# Side-chain swaps at a nanobody interface with a UPF0102 protein

A phenylalanine ends the target chain, UPF0102 protein SAMN05421666_0600 from Rhodobacterales, and the starting nanobody gathers around its ring. All structures and outcomes described here are computed predictions, with no binding measurements behind them.

Target sequence: MTQMLDFRNVPHASAATPAPARRDRGKRAYNSGLAAEERAVALYTAAGLRLLETRWRGKSGEIDLILADGEEVVFAEVKQARDHDAAIASLRPAQMRRIHVAGAEYLAHCPKGQLTDVRFDLAVVDGAGRCDILEGFFSHF

Starting nanobody: QLQLVESGGGLVQAGGSMRLSCAASRNFGIRLMGWHRQAPGKQRELVAKIYKDIPVYADSVKGRFTISRDNTKNTVYLQMNSLKVEDTAVYYCAARVRGRSGLYWGQGTQVTVSS

Co-folded model of the target and the binder:
């Protein structure tokens, strides 16, 4: 069975704001990352893409979002940052390499395998929850 | 199909400057444009790329090279200052187009830096 993973229509399930201040920083960072990913998914699905996976774990690393744009598979990294420059600065070369390798691992389960058209997007979510997608920002170049 | 035409290469003395240009036959769907180079006996390497107006540079050229793009002319430029003998290579323009898996490449232009 080819592992063409379920895409789903992800509802707008934002995490409720919990009581403040003394929260576990790791738990807050995890929940904040989920909200940012949900914003990015909402933007992608509004543009007509299908969600295939969230937080997909390969042997080489984790990919935040995997989507289909027609026959093109989109691997997206989601960064919370105040602007594009901050998001770009936080996307390190080693992380890009790990996502590229994990993407190739995922493609082994796709019908066209390594011949699949792909792109690697950077999605930026700011403190106000606005999402901007830099399409193909770290595609192979 | 997209064609990339490079110009501006040649011979320059170390410490000098040179500007490369790459004209794209179309602007339709181009996400990234940039420059790679290949020195004799070495693998082709990224020099600089530009996404819209956001440049990214290889560490070896930061502060000396500037990439820019003129969307009205579908042209990308590489301004190379403080040139070193180690910058000697064939410089290739490259572009990534939406919906295509591979890169489009120019023919290459030789840059030779003499001491």
């Amino acid at each position: 069975m080819t592992q063409m993973l379920d895409f789903r229509n992800v509802p707008h399930a934002s995490a409720a704001t919990p009581a403040p201040a003394r929260r576990d920083r790791g738990k807050r960072a995890y929940n904040s990352g989920l909200a940012a990913e949900e914003r990015a998914v909402a933007l992608y699905t509004a543009a007509g893409l299908r969600l295939l996976e969230t937080r997909w774990r390969g042997k080489s690393g984790e990919i935040d979002l995997i989507l289909a744009d027609g026959e093109e598979v989109v691997f997206a990294e989601v960064k919370q940052a105040r602007d594009h420059d901050a998001a770009i600065a936080s996307l390190r070369p080693a992380q890009m390499r790990r996502i590229h390798v994990a993407g190739a691992e995922y493609l082994a389960h796709c019908p066209k395998g390594q011949l699949t058209d792909v792109r690697f997007d950077l999605a930026v979510v700011d403190g106000a929850g606005r999402c901007d997608i830099l399409e193909g920002f770290f595609s192979h170049f | 199909q997209l064609q990339l035409v490079e110009s501006g290469g040649g011979l320059v003395q170390a410490g000098g400057s040179m500007r490369l240009s790459c004209a794209a036959s179309r602007n339709f769907g181009i996400r990234l444009m940039g420059w790679h180079r290949q020195a004799p006996g070495k693998q082709r390497e990224l020099v600089a790329k530009i996404y819209k107006d956001i440049p990214v540079y290889a560490d070896s050229v930061k502060g000396r090279f500037t990439i820019s793009r003129d969307n009205t002319k579908n042209t990308v430029y590489l301004q190379m200052n403080s040139l070193k003998v180690e910058d000697t290579a064939v410089y290739y323009c490259a572009a990534r187009v939406r919906g295509r898996s591979g890169l489009y490449w120019g023919q290459g232009t030789q840059v030779t830096v003499s001491s």

Numbering is sequential along each chain rather than by an antibody scheme. The terminal residue, target Phe141, meets binder Leu32, His36, Leu46, Lys49, Ala94, Arg96 and Leu103. Each mutant carries swaps in the binder and is compared with the incumbent, the best design so far.

## The CDRs along the target's C-terminal segment

The I54F and R98Y mutant loses to the incumbent on predicted affinity. In CDR2, Phe54 keeps the isoleucine's contact with target Ile88 and adds His84. In CDR3, Tyr98 replaces a salt bridge to target Asp69 with a hydrogen bond. The added packing may not repay the lost charge pair.

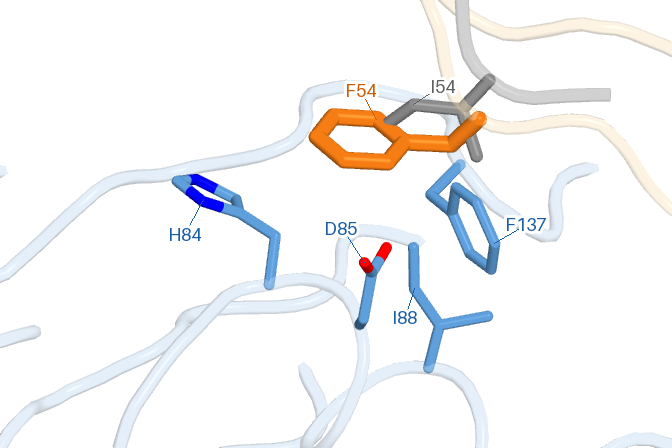
I54F beside target His84, Ile88 and Phe137, with the old side chain gray, the new one orange and target residues blue. Each close-up shows one of several predicted models, with close polar atoms joined by dashes; the text counts only contacts that most of the models share.

L32V with R96Y presumably makes the binder inferior to the incumbent in modelled binding. Both original residues touch target Phe141, and Arg96 also hydrogen-bonds to the backbone of target His140. The mutant cannot be placed reliably, so its contacts are unknown.

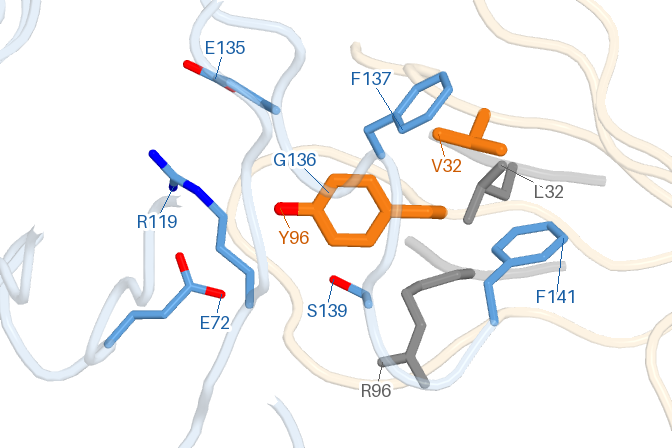
L32V and R96Y near target Glu135, Ser139 and Phe141.

For L32N with Y51F, binding is expected to fall sharply. No dependable structure emerges, but asparagine brings a polar group to a CDR1 position that lay against target Phe141. In CDR2, phenylalanine lacks the hydroxyl that probably links Tyr51 to the backbone of target Glu135.

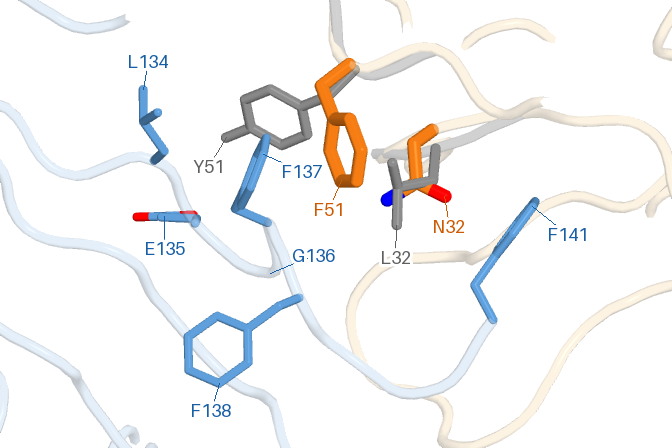
L32N and Y51F laid onto the incumbent's pose, near target Leu134, Glu135 and Phe141.

A94Y with R100Y pushes predicted binding far downward. In the incumbent, Ala94 sits against target Phe141, while Arg100 only grazes target Asp117. Tyrosine may be too bulky for position 94, although the mutant's placement is uncertain.

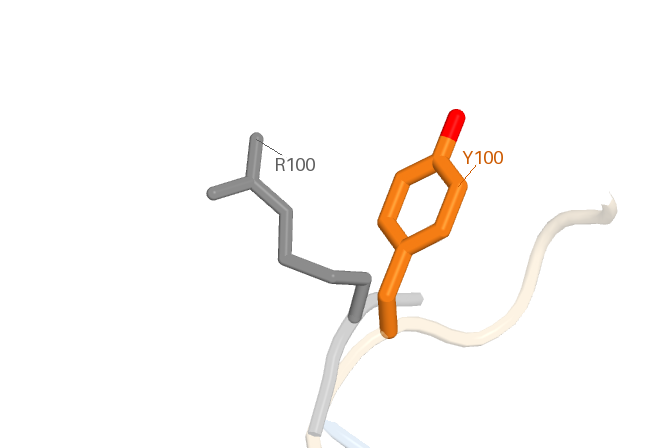
R100Y, with no target residue close enough to draw.

The A94M and R98N mutant loses heavily on computed affinity, and its binding geometry is unresolved. Methionine could crowd target Phe141 where alanine fits, and neutral asparagine cannot reproduce the arginine's salt bridge to target Asp69.

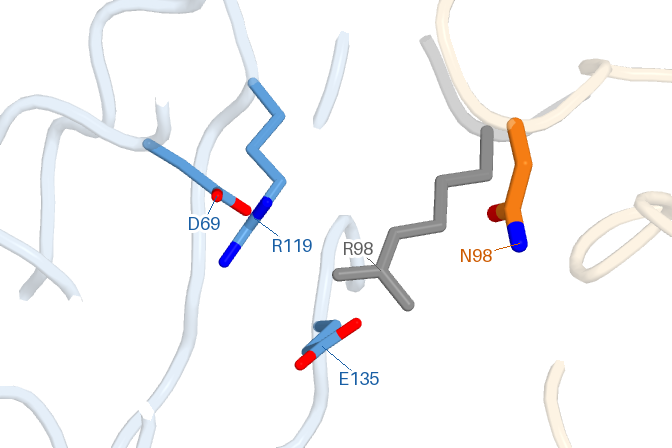
R98N laid onto the incumbent's pose, near target Asp69, Arg119 and Glu135.

G34F with Y51N is predicted to make an inferior binder. Gly34 brushes target Phe141, whereas Phe34 finds no stable partner, and binder Leu32, His36 and Leu46 lose that ring. Asn51 retains target Leu134 and the Glu135 backbone bond but stops packing against Glu135 and Phe137. A new salt bridge from binder Lys52 to target Asp132 apparently does not compensate.

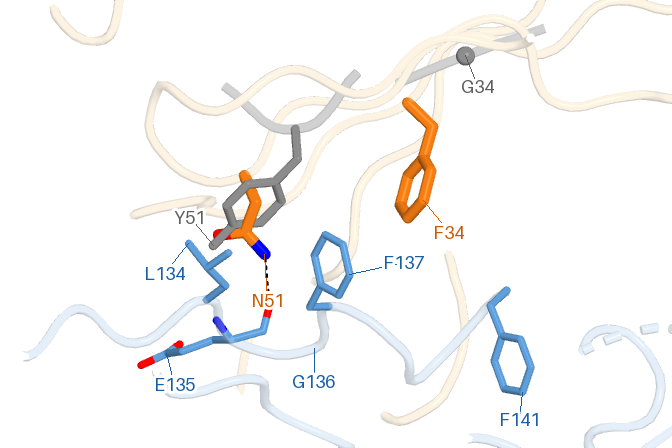
G34F and Y51N near target Leu134, Glu135, Phe137 and Phe141.

For L32W with Y51F, the model expects binding to fall steeply and offers no trustworthy arrangement. Tryptophan is hydrophobic but may overfill the leucine's space beside target Phe141. Its effect cannot be separated from the loss of the binder's Tyr51 hydroxyl.

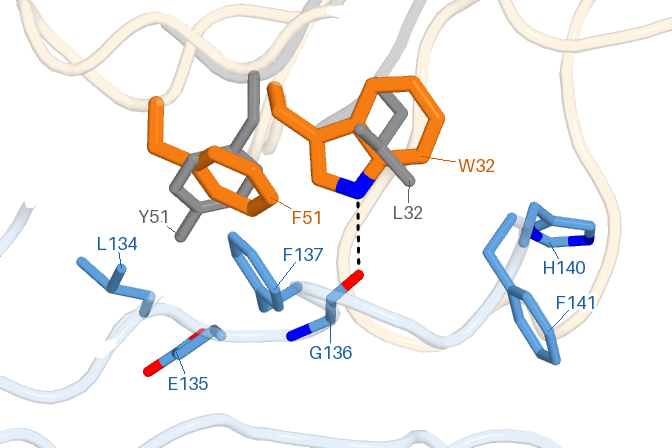
L32W and Y51F near target Leu134, Phe137 and Phe141.

## CDR3 and the target's aspartates

R98Y with S101K pushes computed binding downward. The swaps remove the side chains that form a salt bridge with target Asp69 and a hydrogen bond with target Asp117. Lysine could in principle pair with the latter, but the complex is too uncertain to tell.

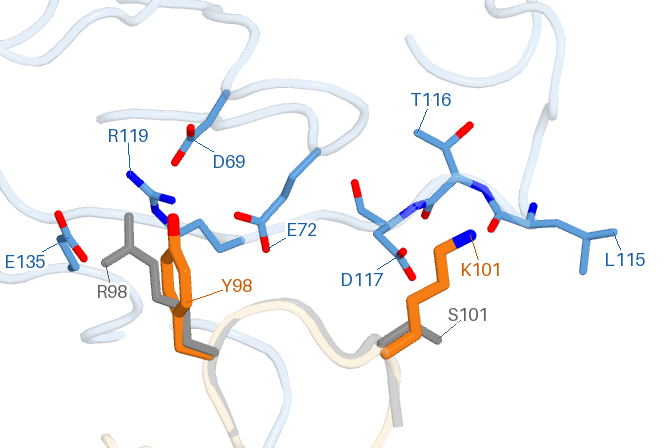
R98Y and S101K laid onto the incumbent's pose, near target Asp69, Asp117 and Arg119.

The K49Y and S101Y mutant loses on predicted affinity by a wide margin. Originally, Lys49 rests against target Phe141 and Ser101 bonds to target Asp117. Rigid rings may fit these places poorly, though no reliable structure confirms it.

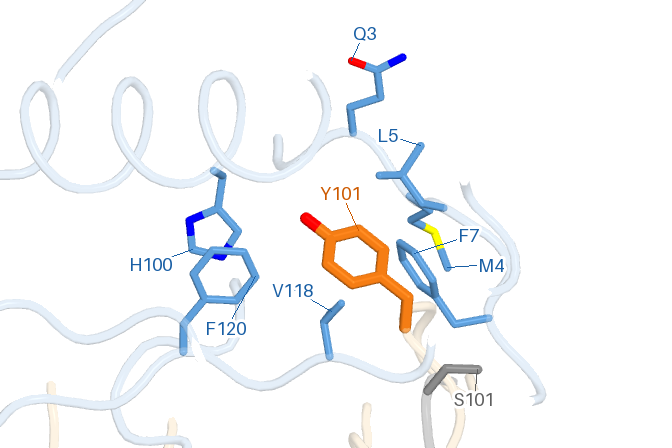
S101Y with target Gln3, Phe7, Val118 and Phe120.

## Around the terminal ring and the neighbouring strand

G34A with R96F presumably leaves the binder far inferior in modelled binding. Alanine adds bulk where glycine just reaches target Phe141, and a phenylalanine side chain cannot hydrogen-bond to the target's His140 backbone as arginine can. The new contacts remain undetermined.

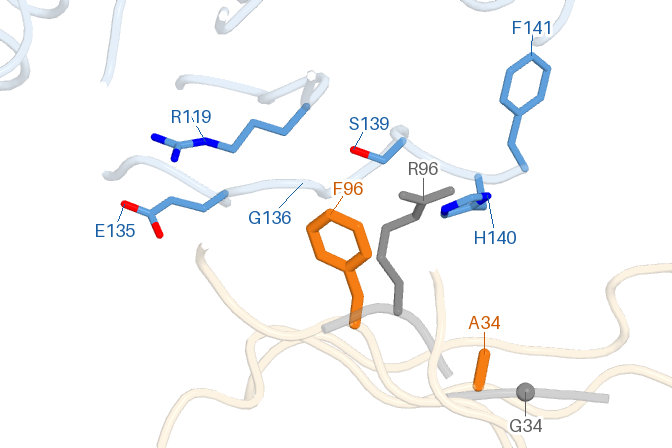
G34A and R96F near target Ser139, His140 and Phe141.

For R31I with R96Y, binding is expected to fall. In CDR1, Ile31 trades a salt bridge with target Glu135 for simple packing. Tyr96 lies against target Gly136, Ser139 and Phe141 but lacks the arginine's bond to the His140 backbone. Either polar loss could contribute.

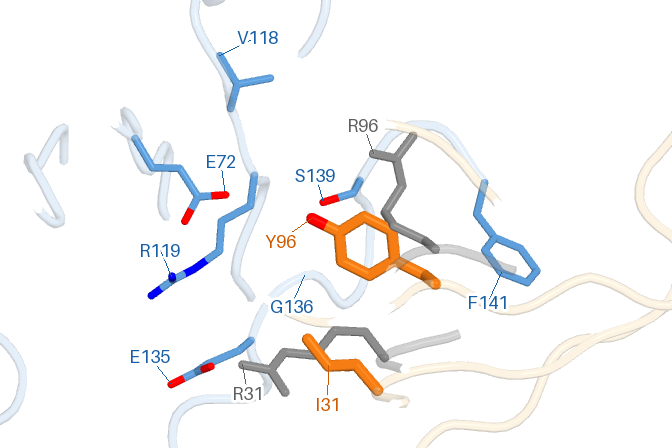
R31I and R96Y near target Glu135, Gly136, Ser139 and Phe141.

Y51F with A94L drives predicted binding steeply downward, leaving no credible placement. Position 51 again loses its hydroxyl near target Glu135. Leucine, like tyrosine and methionine before it, may need more room than Ala94 has beside target Phe141.

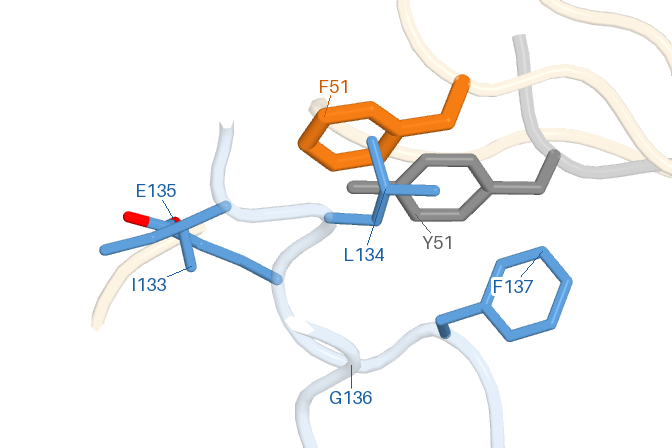
Y51F near target Leu134, Glu135 and Phe137.

The R96D and L103P mutant wins on predicted affinity and becomes the incumbent. Asp96 gives up the arginine's packing and backbone bond and only skims the target's tail, while Pro103 touches target His140 where leucine touched Phe141. Binder Lys49 gains contact with target Phe137 and a bond to the Phe141 backbone. Binder Arg98 loses its salt bridge but escapes the like charge of target Arg119. The benefit may therefore be indirect.

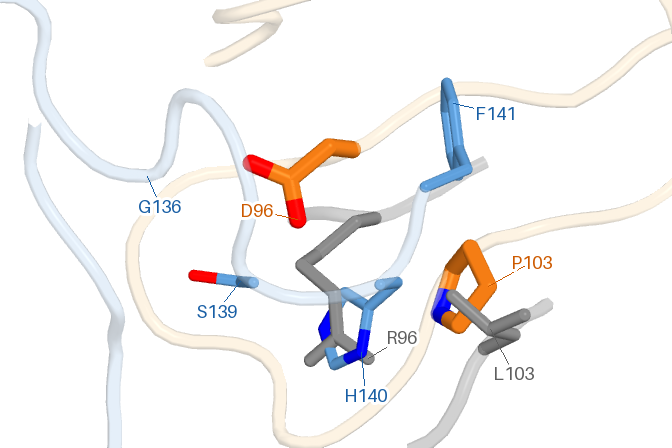
R96D and L103P near target Ser139, His140 and Phe141.

R31L with Y51V is predicted to make the binder superior to this incumbent, and both swaps are carried forward. Leu31 still touches target Glu135 but puts no positive charge near target Arg119. Val51 keeps target Leu134 and Phe137 without the Glu135 backbone bond. Binder Lys52 gains a salt bridge to target Asp132 and a bond to the Ile133 backbone. More favourable electrostatics may outweigh the departure of binder Leu32, His36 and Leu46 from the terminal ring.

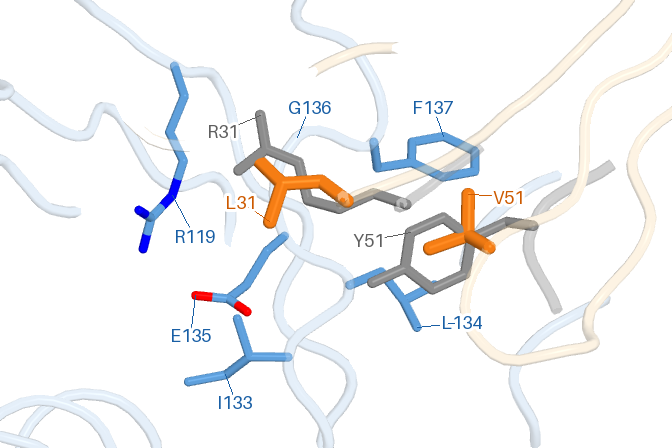
R31L and Y51V near target Arg119, Leu134, Glu135 and Phe137.

For I54L with G102S, the model expects binding to fall, and the incumbent stays. Leu54 meets target His84 and Leu134 just as isoleucine does, and position 102 still hardly reaches target His140. The cost may lie nearby in CDR3, where Gly99 and Ser101 lose hydrogen bonds to target Glu72 and Asp117, respectively.

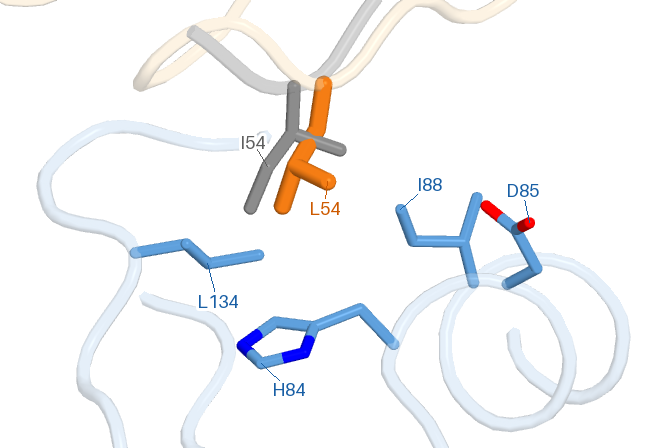
I54L near target His84, Ile88 and Leu134.

D96R with P103L pushes predicted binding upward, and these restored starting residues are kept. The nanobody shifts. Where Asp96 bonded to target His140, Arg96 bonds to the target backbone at Val118 and His140 and lies against Ser139 and Phe141. Leu103 exchanges the proline's contact with target His140 for the terminal ring, which binder Leu32, His36 and Leu46 also regain. The preferred pair at 96 and 103 thus appears to depend on what occupies 31 and 51.

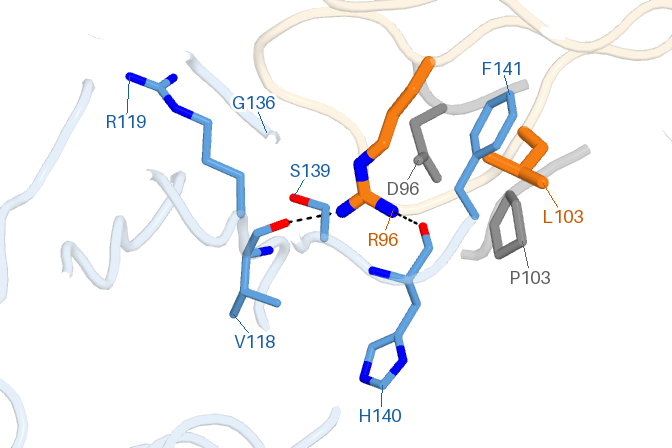
D96R and P103L near target Val118, His140 and Phe141.

The V51W and K52Y mutant loses to the incumbent on computed affinity. As the nanobody moves, Trp51 keeps target Leu134 and Phe137 and adds a bond to the Glu135 backbone. Tyr52 touches target Gln3 instead of pairing with Asp132 and the Ile133 backbone, and binder Ile54 leaves target His84 and Leu134. These losses plausibly outweigh the added bond.

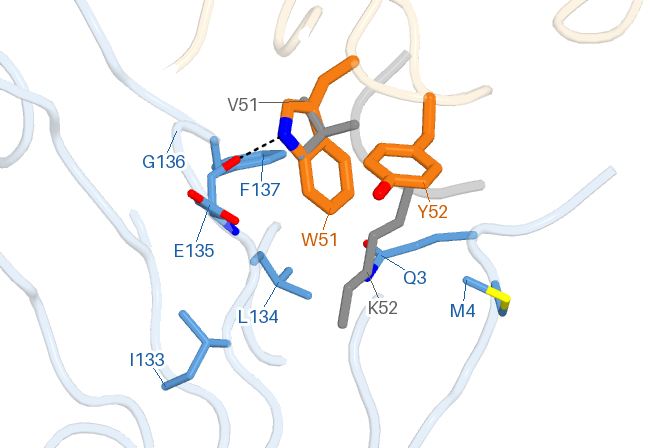
V51W and K52Y near target Gln3, Ile133, Leu134 and Phe137.

## The interface as a whole

The best design differs from the start only by R31L and Y51V, and is predicted to bind far better.

Final nanobody: QLQLVESGGGLVQAGGSMRLSCAASRNFGILLMGWHRQAPGKQRELVAKIVKDIPVYADSVKGRFTISRDNTKNTVYLQMNSLKVEDTAVYYCAARVRGRSGLYWGQGTQVTVSS

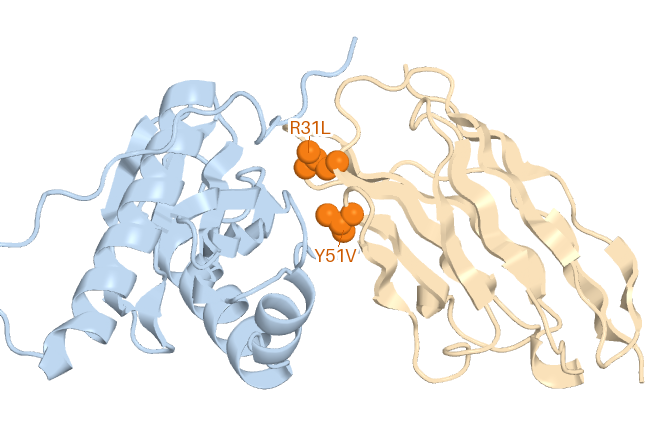
The final complex, with the target pale blue, the binder pale orange and the side chains changed from the start as orange spheres.

Because all swaps come in pairs, preferences at single positions are inferences. The predictions favour enclosing target Phe141 with binder Leu32, Lys49 and Leu103 and framework His36 and Leu46, while Gly34 and Ala94 stay small. They favour aliphatic side chains at 31 and 51 together, facing target Glu135, Leu134 and Phe137, with binder Ile54 and Val56 extending the packing. In that setting, binder Arg96 suits the target's tail, offering both length and hydrogen-bond donors.

Around this core, the favoured design pairs binder Lys52 with target Asp132 and binder Arg98 with target Glu135, while binder Gly99 and Ser101 hydrogen-bond to target Glu72, Asp117 and Val118. The predictions disfavour mutants that enlarge binder positions 34, 94 or 101, replace Leu32, put an aromatic ring at 96, or remove the positive charge at 52 or 98.